Student: A phenylalanine stands out on one helix of this site, beside an arginine. The target is the lichenan-specific phosphotransferase enzyme IIB component from Listeria: MKKIMLICSAGMSSSLLVKKMLEASSKRGLDTEVLAVAEADVHKHVQNTDAVLLAPQVRFLAKNLKRKLEPQGIPVEIIDSIDFGTMDGDKVLNQAINMMQADN

The starting design is an 82-residue minibinder: SKKEELKRAYEDIKSKLIKFGSPAAYFIIDMHREVVKVFVKGERDNLIELIDEKEKYLKRANLKKKIKELSEEFLRILKKLM

Folding the sequences together gives this model.
């Protein structure tokens, strides 16, 4: 089970994207879990997280999140606005998979 | 106040965008909400970063004409209030 945290501003677009990612994971037979998390709750989930995706609406959090999480072996990347805005669950899921495969 | 004026613009534009019921409309609504939050808090550097992100998105995205017009209207109102 690989666990992906999507850090978001809590809205309808984040919930829809998570749904699309889970649908893509299921179609591909992947054992992945995706959880949308507000910034304030990140600390509650860090110990169980394999990769962090940051919504572009809160991209200004990236510097601090990378400083905190990357030393713990948790890769952090910002989701491309086109992929988010089109709800491209396959592309965003691929991004997360590539993050977890790079140099691990 | 400028804060209240931006909040009213947000709600007005949201009411028009939400009727499209599309992923792009929801994404834009959520981005506008984050802009309002950052503006109200006075976080100028974060605001500038969000404006840059929105402008890059508007240039790259293939949006329905009316959705793009509403998103640009919000940006014009925001820049006037800054």
């Amino acid at each position: 089970m690989k666990k992906i945290m999507l850090i978001c501003s809590a809205g309808m677009s984040s919930s829809l994207l998570v749904k699309k990612m889970l649908e893509a994971s299921s179609k591909r037979g992947l054992d992945t879990e995706v959880l949308a998390v507000a910034e304030a709750d990140v600390h509650k989930h860090v110990q169980n997280t394999d990769a962090v995706l940051l919504a572009p609406q809160v991209r200004f959090l990236a510097k601090n999140l990378k400083r905190k999480l990357e030393p713990q072996g948790i890769p952090v990347e910002i989701i491309d606005s086109i992929d988010f805005g089109t709800m491209d669950g396959d592309k965003v899921l691929n991004q997360a998979i590539n993050m977890m495969q790079a140099d691990n | 106040s400028k804060k209240e004026e931006l909040k009213r613009a947000y709600e007005d534009i949201k009411s028009k965008l939400i009727k499209f019921g599309s992923p792009a409309a929801y994404f834009i609504i959520d981005m506008h909400r984050e802009v309002v939050k950052v503006f109200v808090k006075g976080e100028r550097d974060n605001l500038i970063e969000l404006i840059d992100e929105k402008e890059k998105y508007l240039k790259r995205a293939n949006l329905k004409k009316k959705i793009k017009e509403l998103s640009e209207e919000f940006l014009r109102i925001l820049k006037k209030l800054m």

How do they meet?

Tutor: All structures and outcomes here are predicted, not measured. Binder helices 2 and 3 flank that phenylalanine, target F60, and reach the target's A10 to S13, P56 to R59 and D80 to M87 stretches. Each step makes substitutions in the best binder so far, the incumbent, and is compared with it.

Student: What do Y26->Q and L50->I do? Y26 lies against target M12 and S13, and L50 against target Q57 and F60.

Tutor: The pair ranks far worse, with no reliable binding pose. Losing the ring or branching the side chain closer to the helix backbone may spoil the packing.

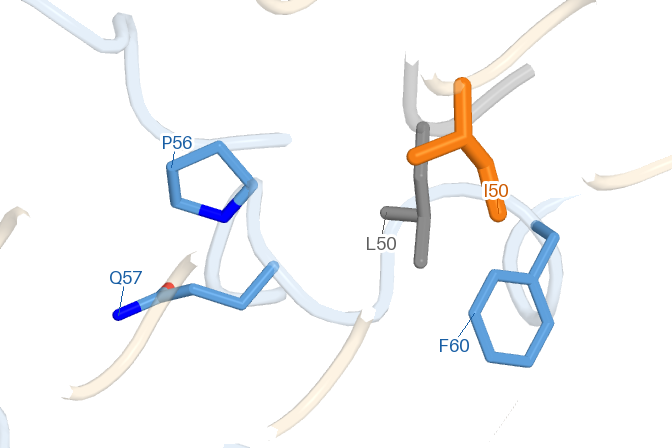
L50->I overlaid on the incumbent's pose near target P56, Q57 and F60, with the old side chain gray, the new orange and target residues blue. The close-ups each come from a single predicted structure, whose polar contacts are dashed; some don't hold up in repeat predictions, and the text doesn't count them.

Student: And Y57->N, where the tyrosine covers target S81 and I82?

Tutor: It ranks far worse, and the binder's placement becomes uncertain. Asparagine is probably too short and polar to cover the hydrophobic isoleucine.

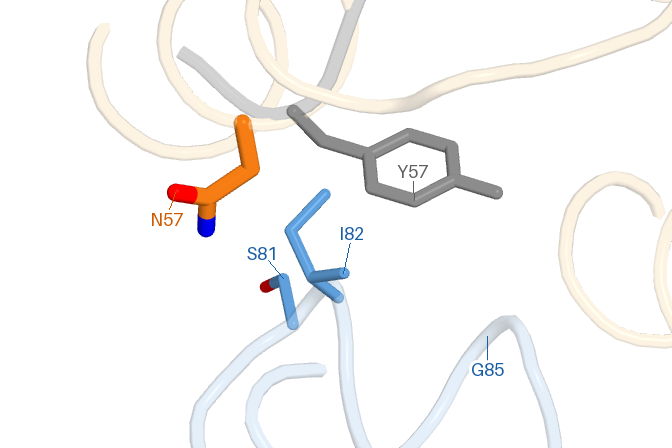
Y57->N overlaid near target S81, I82 and G85.

Student: Binder E49 touches target F60 and forms a salt bridge with target R59. What about E49->F?

Tutor: That ranks far worse, leaving no trustworthy complex. A ring cannot supply the negative charge that arginine seems to favor here.

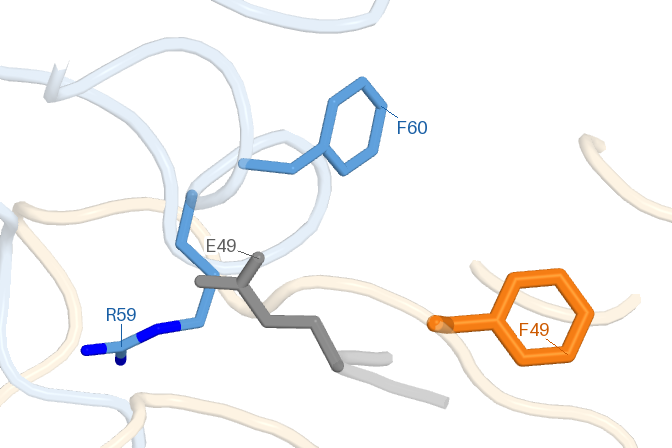
E49->F overlaid near target R59 and F60.

Student: N46->H changes another neighbor of target F60. How does it fare?

Tutor: It ranks far worse. There is no dependable pose to explain why, though histidine may be too bulky.

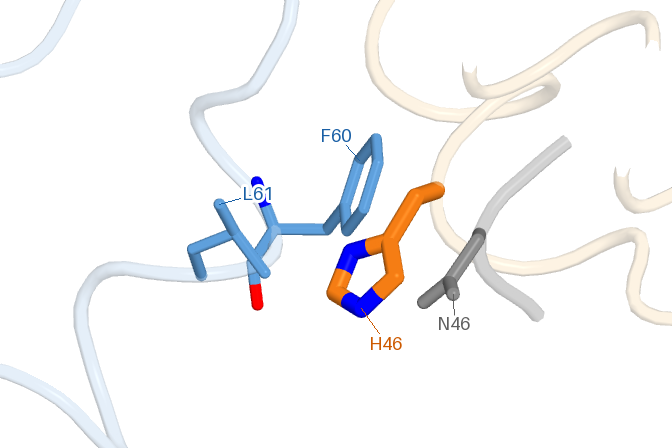
N46->H overlaid near target F60 and L61.

Student: Take Y26->V with R33->T. Y26 meets target M12 and S13, while R33 hydrogen-bonds to the backbone of target A10.

Tutor: This step ranks worse. Valine keeps the tyrosine's partners, but threonine makes no lasting contact, and binder E49 loses its salt bridge to target R59. Those lost polar contacts may be the cost.

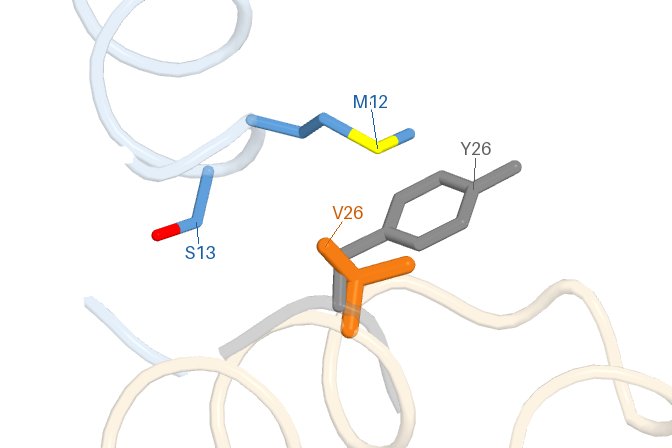
Y26->V beside target M12 and S13.

Student: What about F27->Q, R33->M, E49->D and A61->T? F27 nestles among target P56, Q57, S81, F84 and G85. R33 meets target A10, E49 meets target R59 and F60, and A61 grazes target I82.

Tutor: Together they rank far worse, without a credible pose. I suspect the loss of the well-surrounded ring, but this step cannot assign blame.

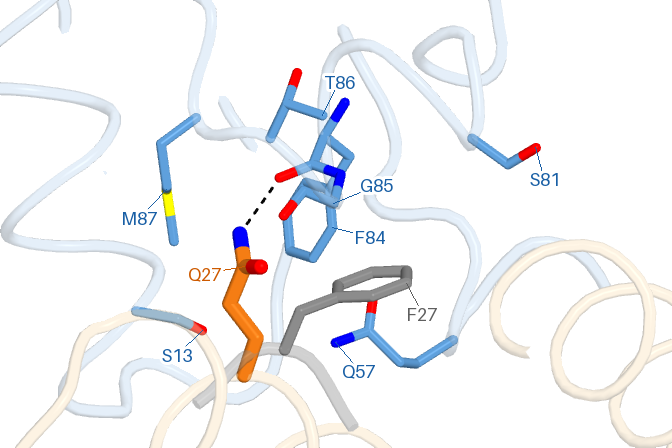
F27->Q among target Q57, S81, F84 and G85.

Student: Next come Y26->L, E34->K, V38->A and E53->P. On the target, Y26 touches M12 and S13, E34 touches Q57, V58 and F60, V38 touches F60, and E53 engages P56, R59 and S81.

Tutor: The variant ranks far worse and cannot be placed reliably. Proline removes a salt bridge and may distort helix 3, though the other substitutions could also hurt.

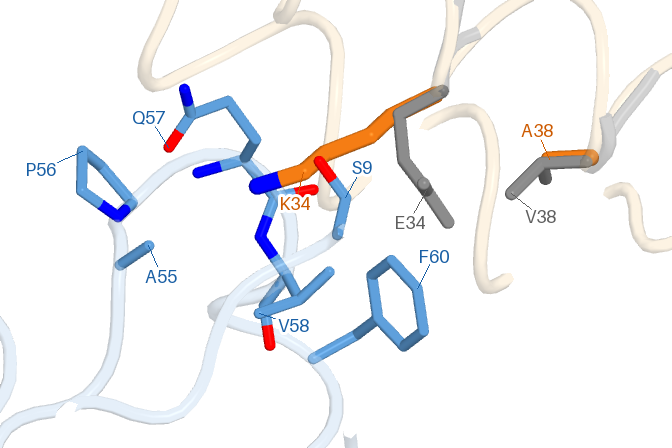
E34->K and V38->A overlaid near target Q57, V58 and F60.

Student: How about K7->E, away from the interface, with R33->M, at the hydrogen bond to target A10?

Tutor: They rank about level, so the incumbent stays. Methionine only brushes target S9, A10 and G11, suggesting that the hydrogen bond is dispensable.

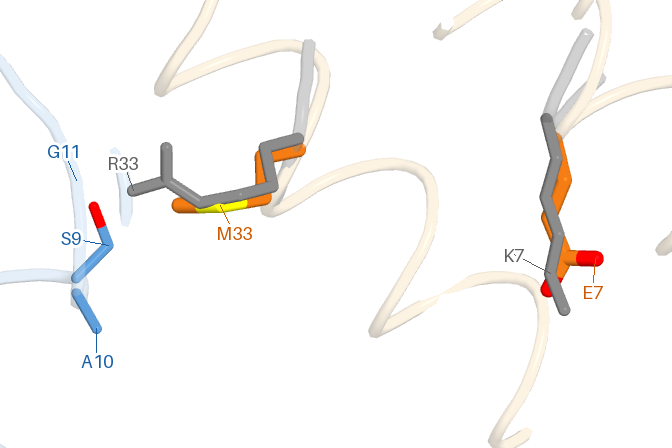
R33->M and K7->E, with target S9, A10 and G11.

Student: What does F27->G do alone, at the ring between target P56, Q57, S81, F84 and G85?

Tutor: Glycine ranks far worse, and no convincing pose emerges. It probably leaves that hollow empty and loosens helix 2 as well.

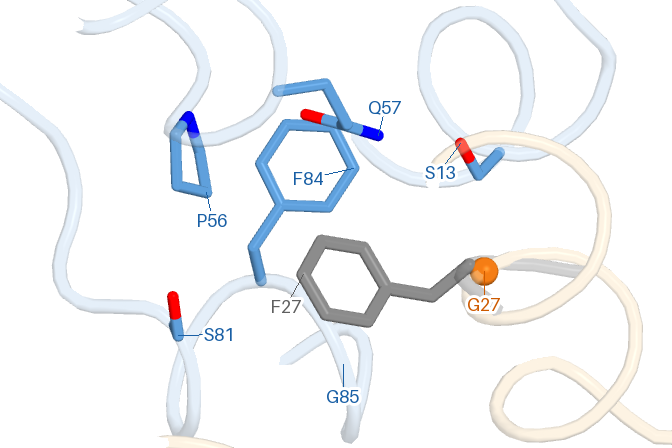
F27->G overlaid among target P56, Q57, S81, F84 and G85.

Student: And E34->T, where glutamate lies along target Q57, V58 and F60?

Tutor: The ranking hardly moves, and threonine is not kept. It hydrogen-bonds to target S9, while binder E49 loses its bridge to target R59 and binder E53 its bond to target S81. The gain may offset the losses.

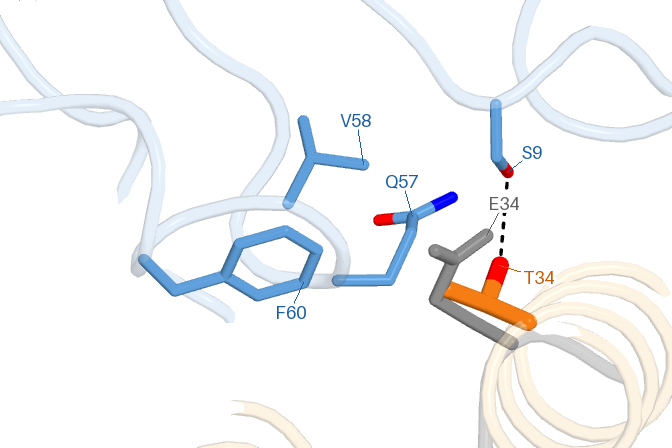
E34->T near target S9, Q57, V58 and F60.

Student: Consider P23->A, E34->D, N46->L and R60->E. P23 touches target M87, E34 and N46 flank target F60, and binder R60 rests on target I82 while pairing with target D80.

Tutor: This set ranks far worse, with its docking unresolved. Placing glutamate opposite the target's aspartate plausibly causes repulsion, though that change is not isolated.

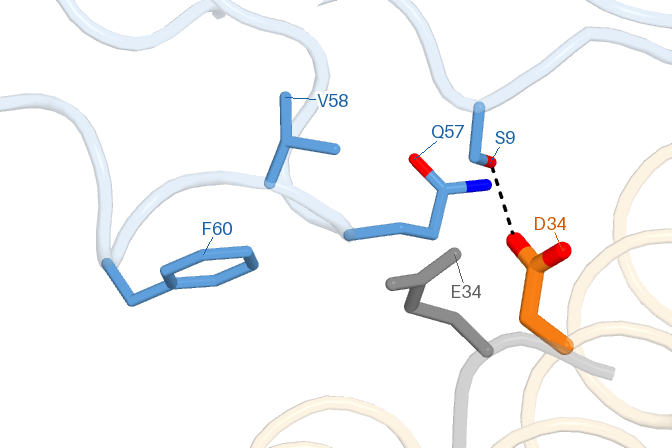
E34->D near target S9, Q57, V58 and F60.

Student: What of P23->D, beside target M87, with Y26->F, beside target M12 and S13?

Tutor: The result ranks far worse. Aspartate still touches target M87, but phenylalanine keeps only target M12. Binder A24 loses its backbone hydrogen bond to target G85, and binder E49 parts from target R59, so either substitution may shift the binder's seating.

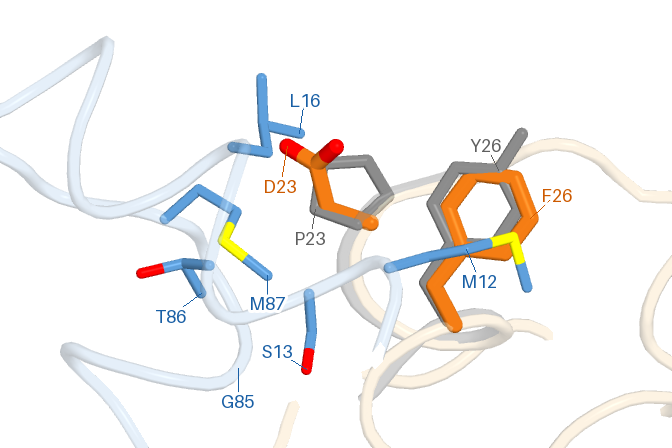
P23->D and Y26->F near target M12, S13 and M87.

Student: Now H32->Q joins R33->M. H32 has no stable target contact, and R33 bonds to target A10.

Tutor: This ranks better and becomes the incumbent. Methionine settles against target A10, glutamine stays off the target, and binder E34 leaves target F60. Since R33->M ranks level alongside K7->E, H32->Q may be helping, but the contacts do not show how.

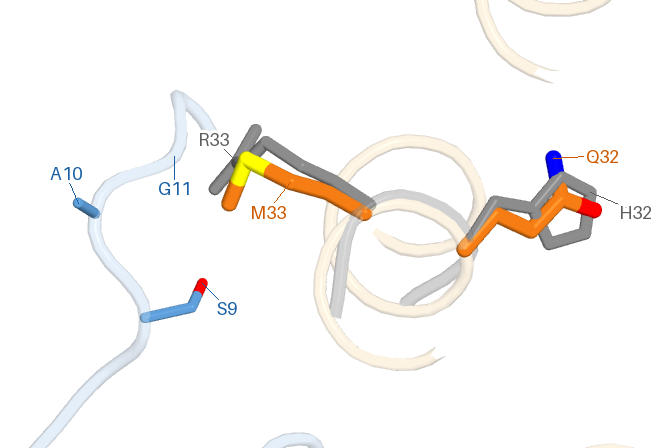
R33->M and H32->Q, with target S9, A10 and G11.

Student: What follows from I18->M, I29->L, M31->I and L50->M? Both isoleucines touch target M12, M31 touches target Q57, and L50 touches target Q57 and F60.

Tutor: They rank far worse. Binder positions 18 and 29 lose target M12, position 31 only skims target Q57, and position 50 retains just target F60. Binder E49's salt bridge also goes. Shape seems to matter even when the side chains stay hydrophobic.

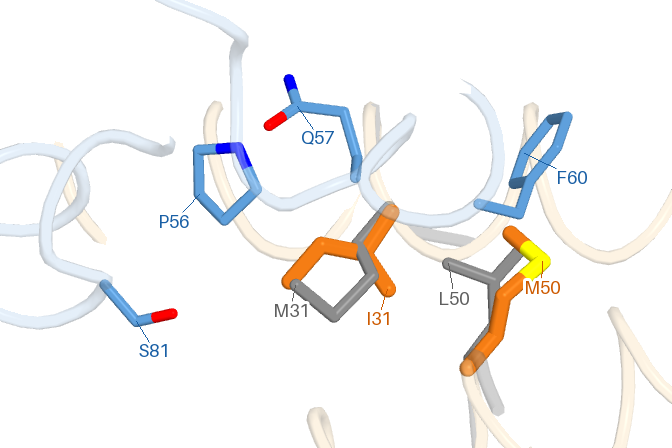
L50->M and M31->I near target P56, Q57, F60 and S81.

Student: And E49->F, E53->D, R60->Y and A61->K? Both glutamates pair with target R59, R60 pairs with target D80, and A61 grazes target I82.

Tutor: That combination ranks far worse and yields no clear pose. It alters all the salt-bridging side chains, a likely cause, and includes E49->F, which is already costly alone.

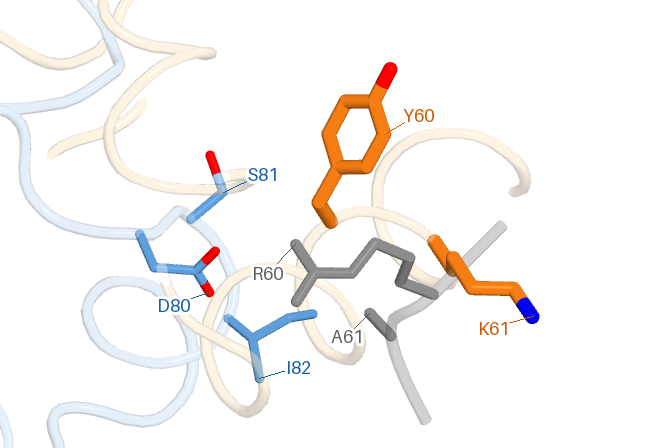
R60->Y and A61->K overlaid near target D80, S81 and I82.

Student: K54->L replaces a helix 3 lysine with no persistent target contact. What happens?

Tutor: Leucine ranks better and is carried forward. It makes no lasting contact either, so the interface offers no explanation. It might steady the binder's own helical packing.

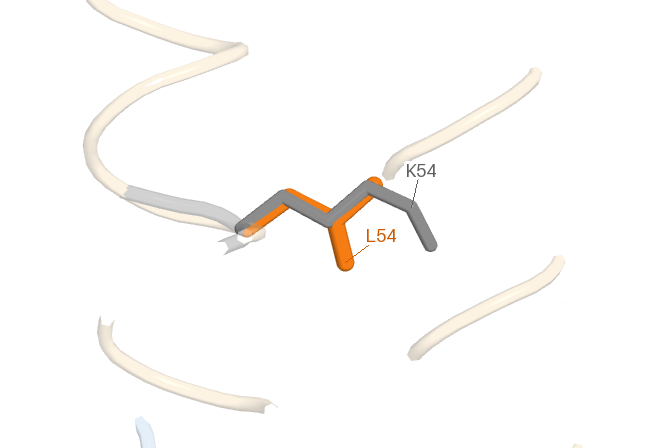
K54->L, with no target residue close enough to draw.

Student: How about A9->V, P23->D, V38->L and R76->K? P23 touches target M87 and V38 touches target F60, while the others lie off the interface in helices 1 and 4.

Tutor: The group ranks better, giving a new incumbent. Binder D23 and L38 keep those partners, while binder L50 leaves target F60. The longer L38 may cover that ring more fully, but no substitution earns individual credit. P23->D is evidently tolerable in this setting.

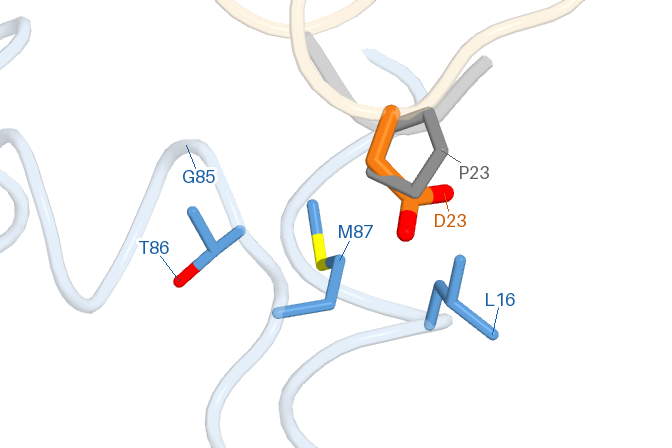
P23->D near target L16, G85, T86 and M87.

Student: What about D30->M? The aspartate touches target G11 and Q57 and hydrogen-bonds to both backbone and side chain of target S13.

Tutor: Methionine ranks far worse. It lies against target M12 and F84 instead, and binder F27 loses target Q57. Hydrophobic contact apparently cannot replace those hydrogen bonds.

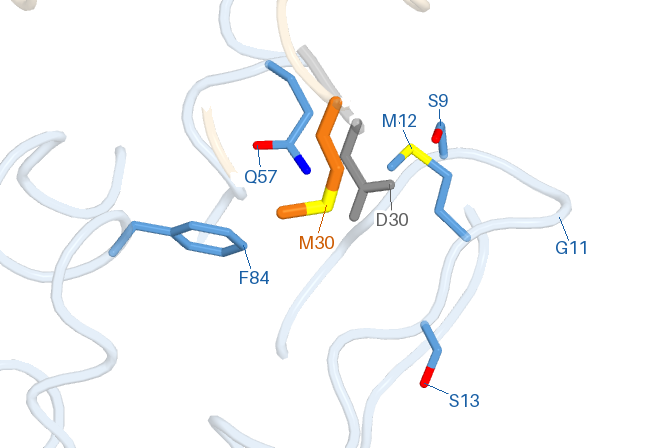
D30->M near target G11, M12, S13, Q57 and F84.

Student: Which design comes out best overall?

Tutor: The one carrying A9->V, P23->D, H32->Q, R33->M, V38->L, K54->L and R76->K. It ranks far better than the start, with a confidently predicted interface. Its sequence is: SKKEELKRVYEDIKSKLIKFGSDAAYFIIDMQMEVVKLFVKGERDNLIELIDELEKYLKRANLKKKIKELSEEFLKILKKLM

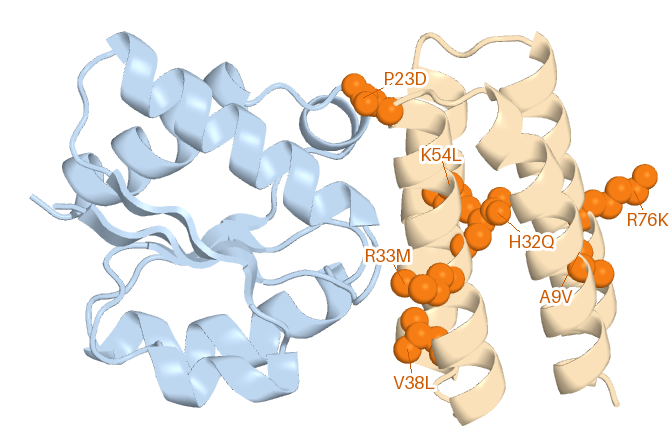
The final complex, with the target pale blue, the binder pale orange and side chains that differ from the start as orange spheres.

Student: So what does this target want from a binder?

Tutor: The predictions favor aromatic rings at binder positions 27 and 57, the first in the hollow by target P56 and F84, the second over target S81 and I82. They favor aspartate at 30 to hydrogen-bond with target S13, glutamate at 49 opposite target R59, and asparagine over histidine at 46. Single substitutions support each of these.

With less direct evidence, they favor keeping binder E53 paired with target R59, binder R60 with target D80, and the backbone of binder A24 with target G85. Well-fitted hydrophobic side chains complete the surface, with binder L38 on target F60 and binder M31 and L50 on target Q57. Binder positions 33 and 34 allow some variety, and changes outside the interface can help.

The predictions argue against shrinking the rings, trading the anchoring acids for hydrophobic residues and, more tentatively, reversing paired charges or putting proline inside helix 3.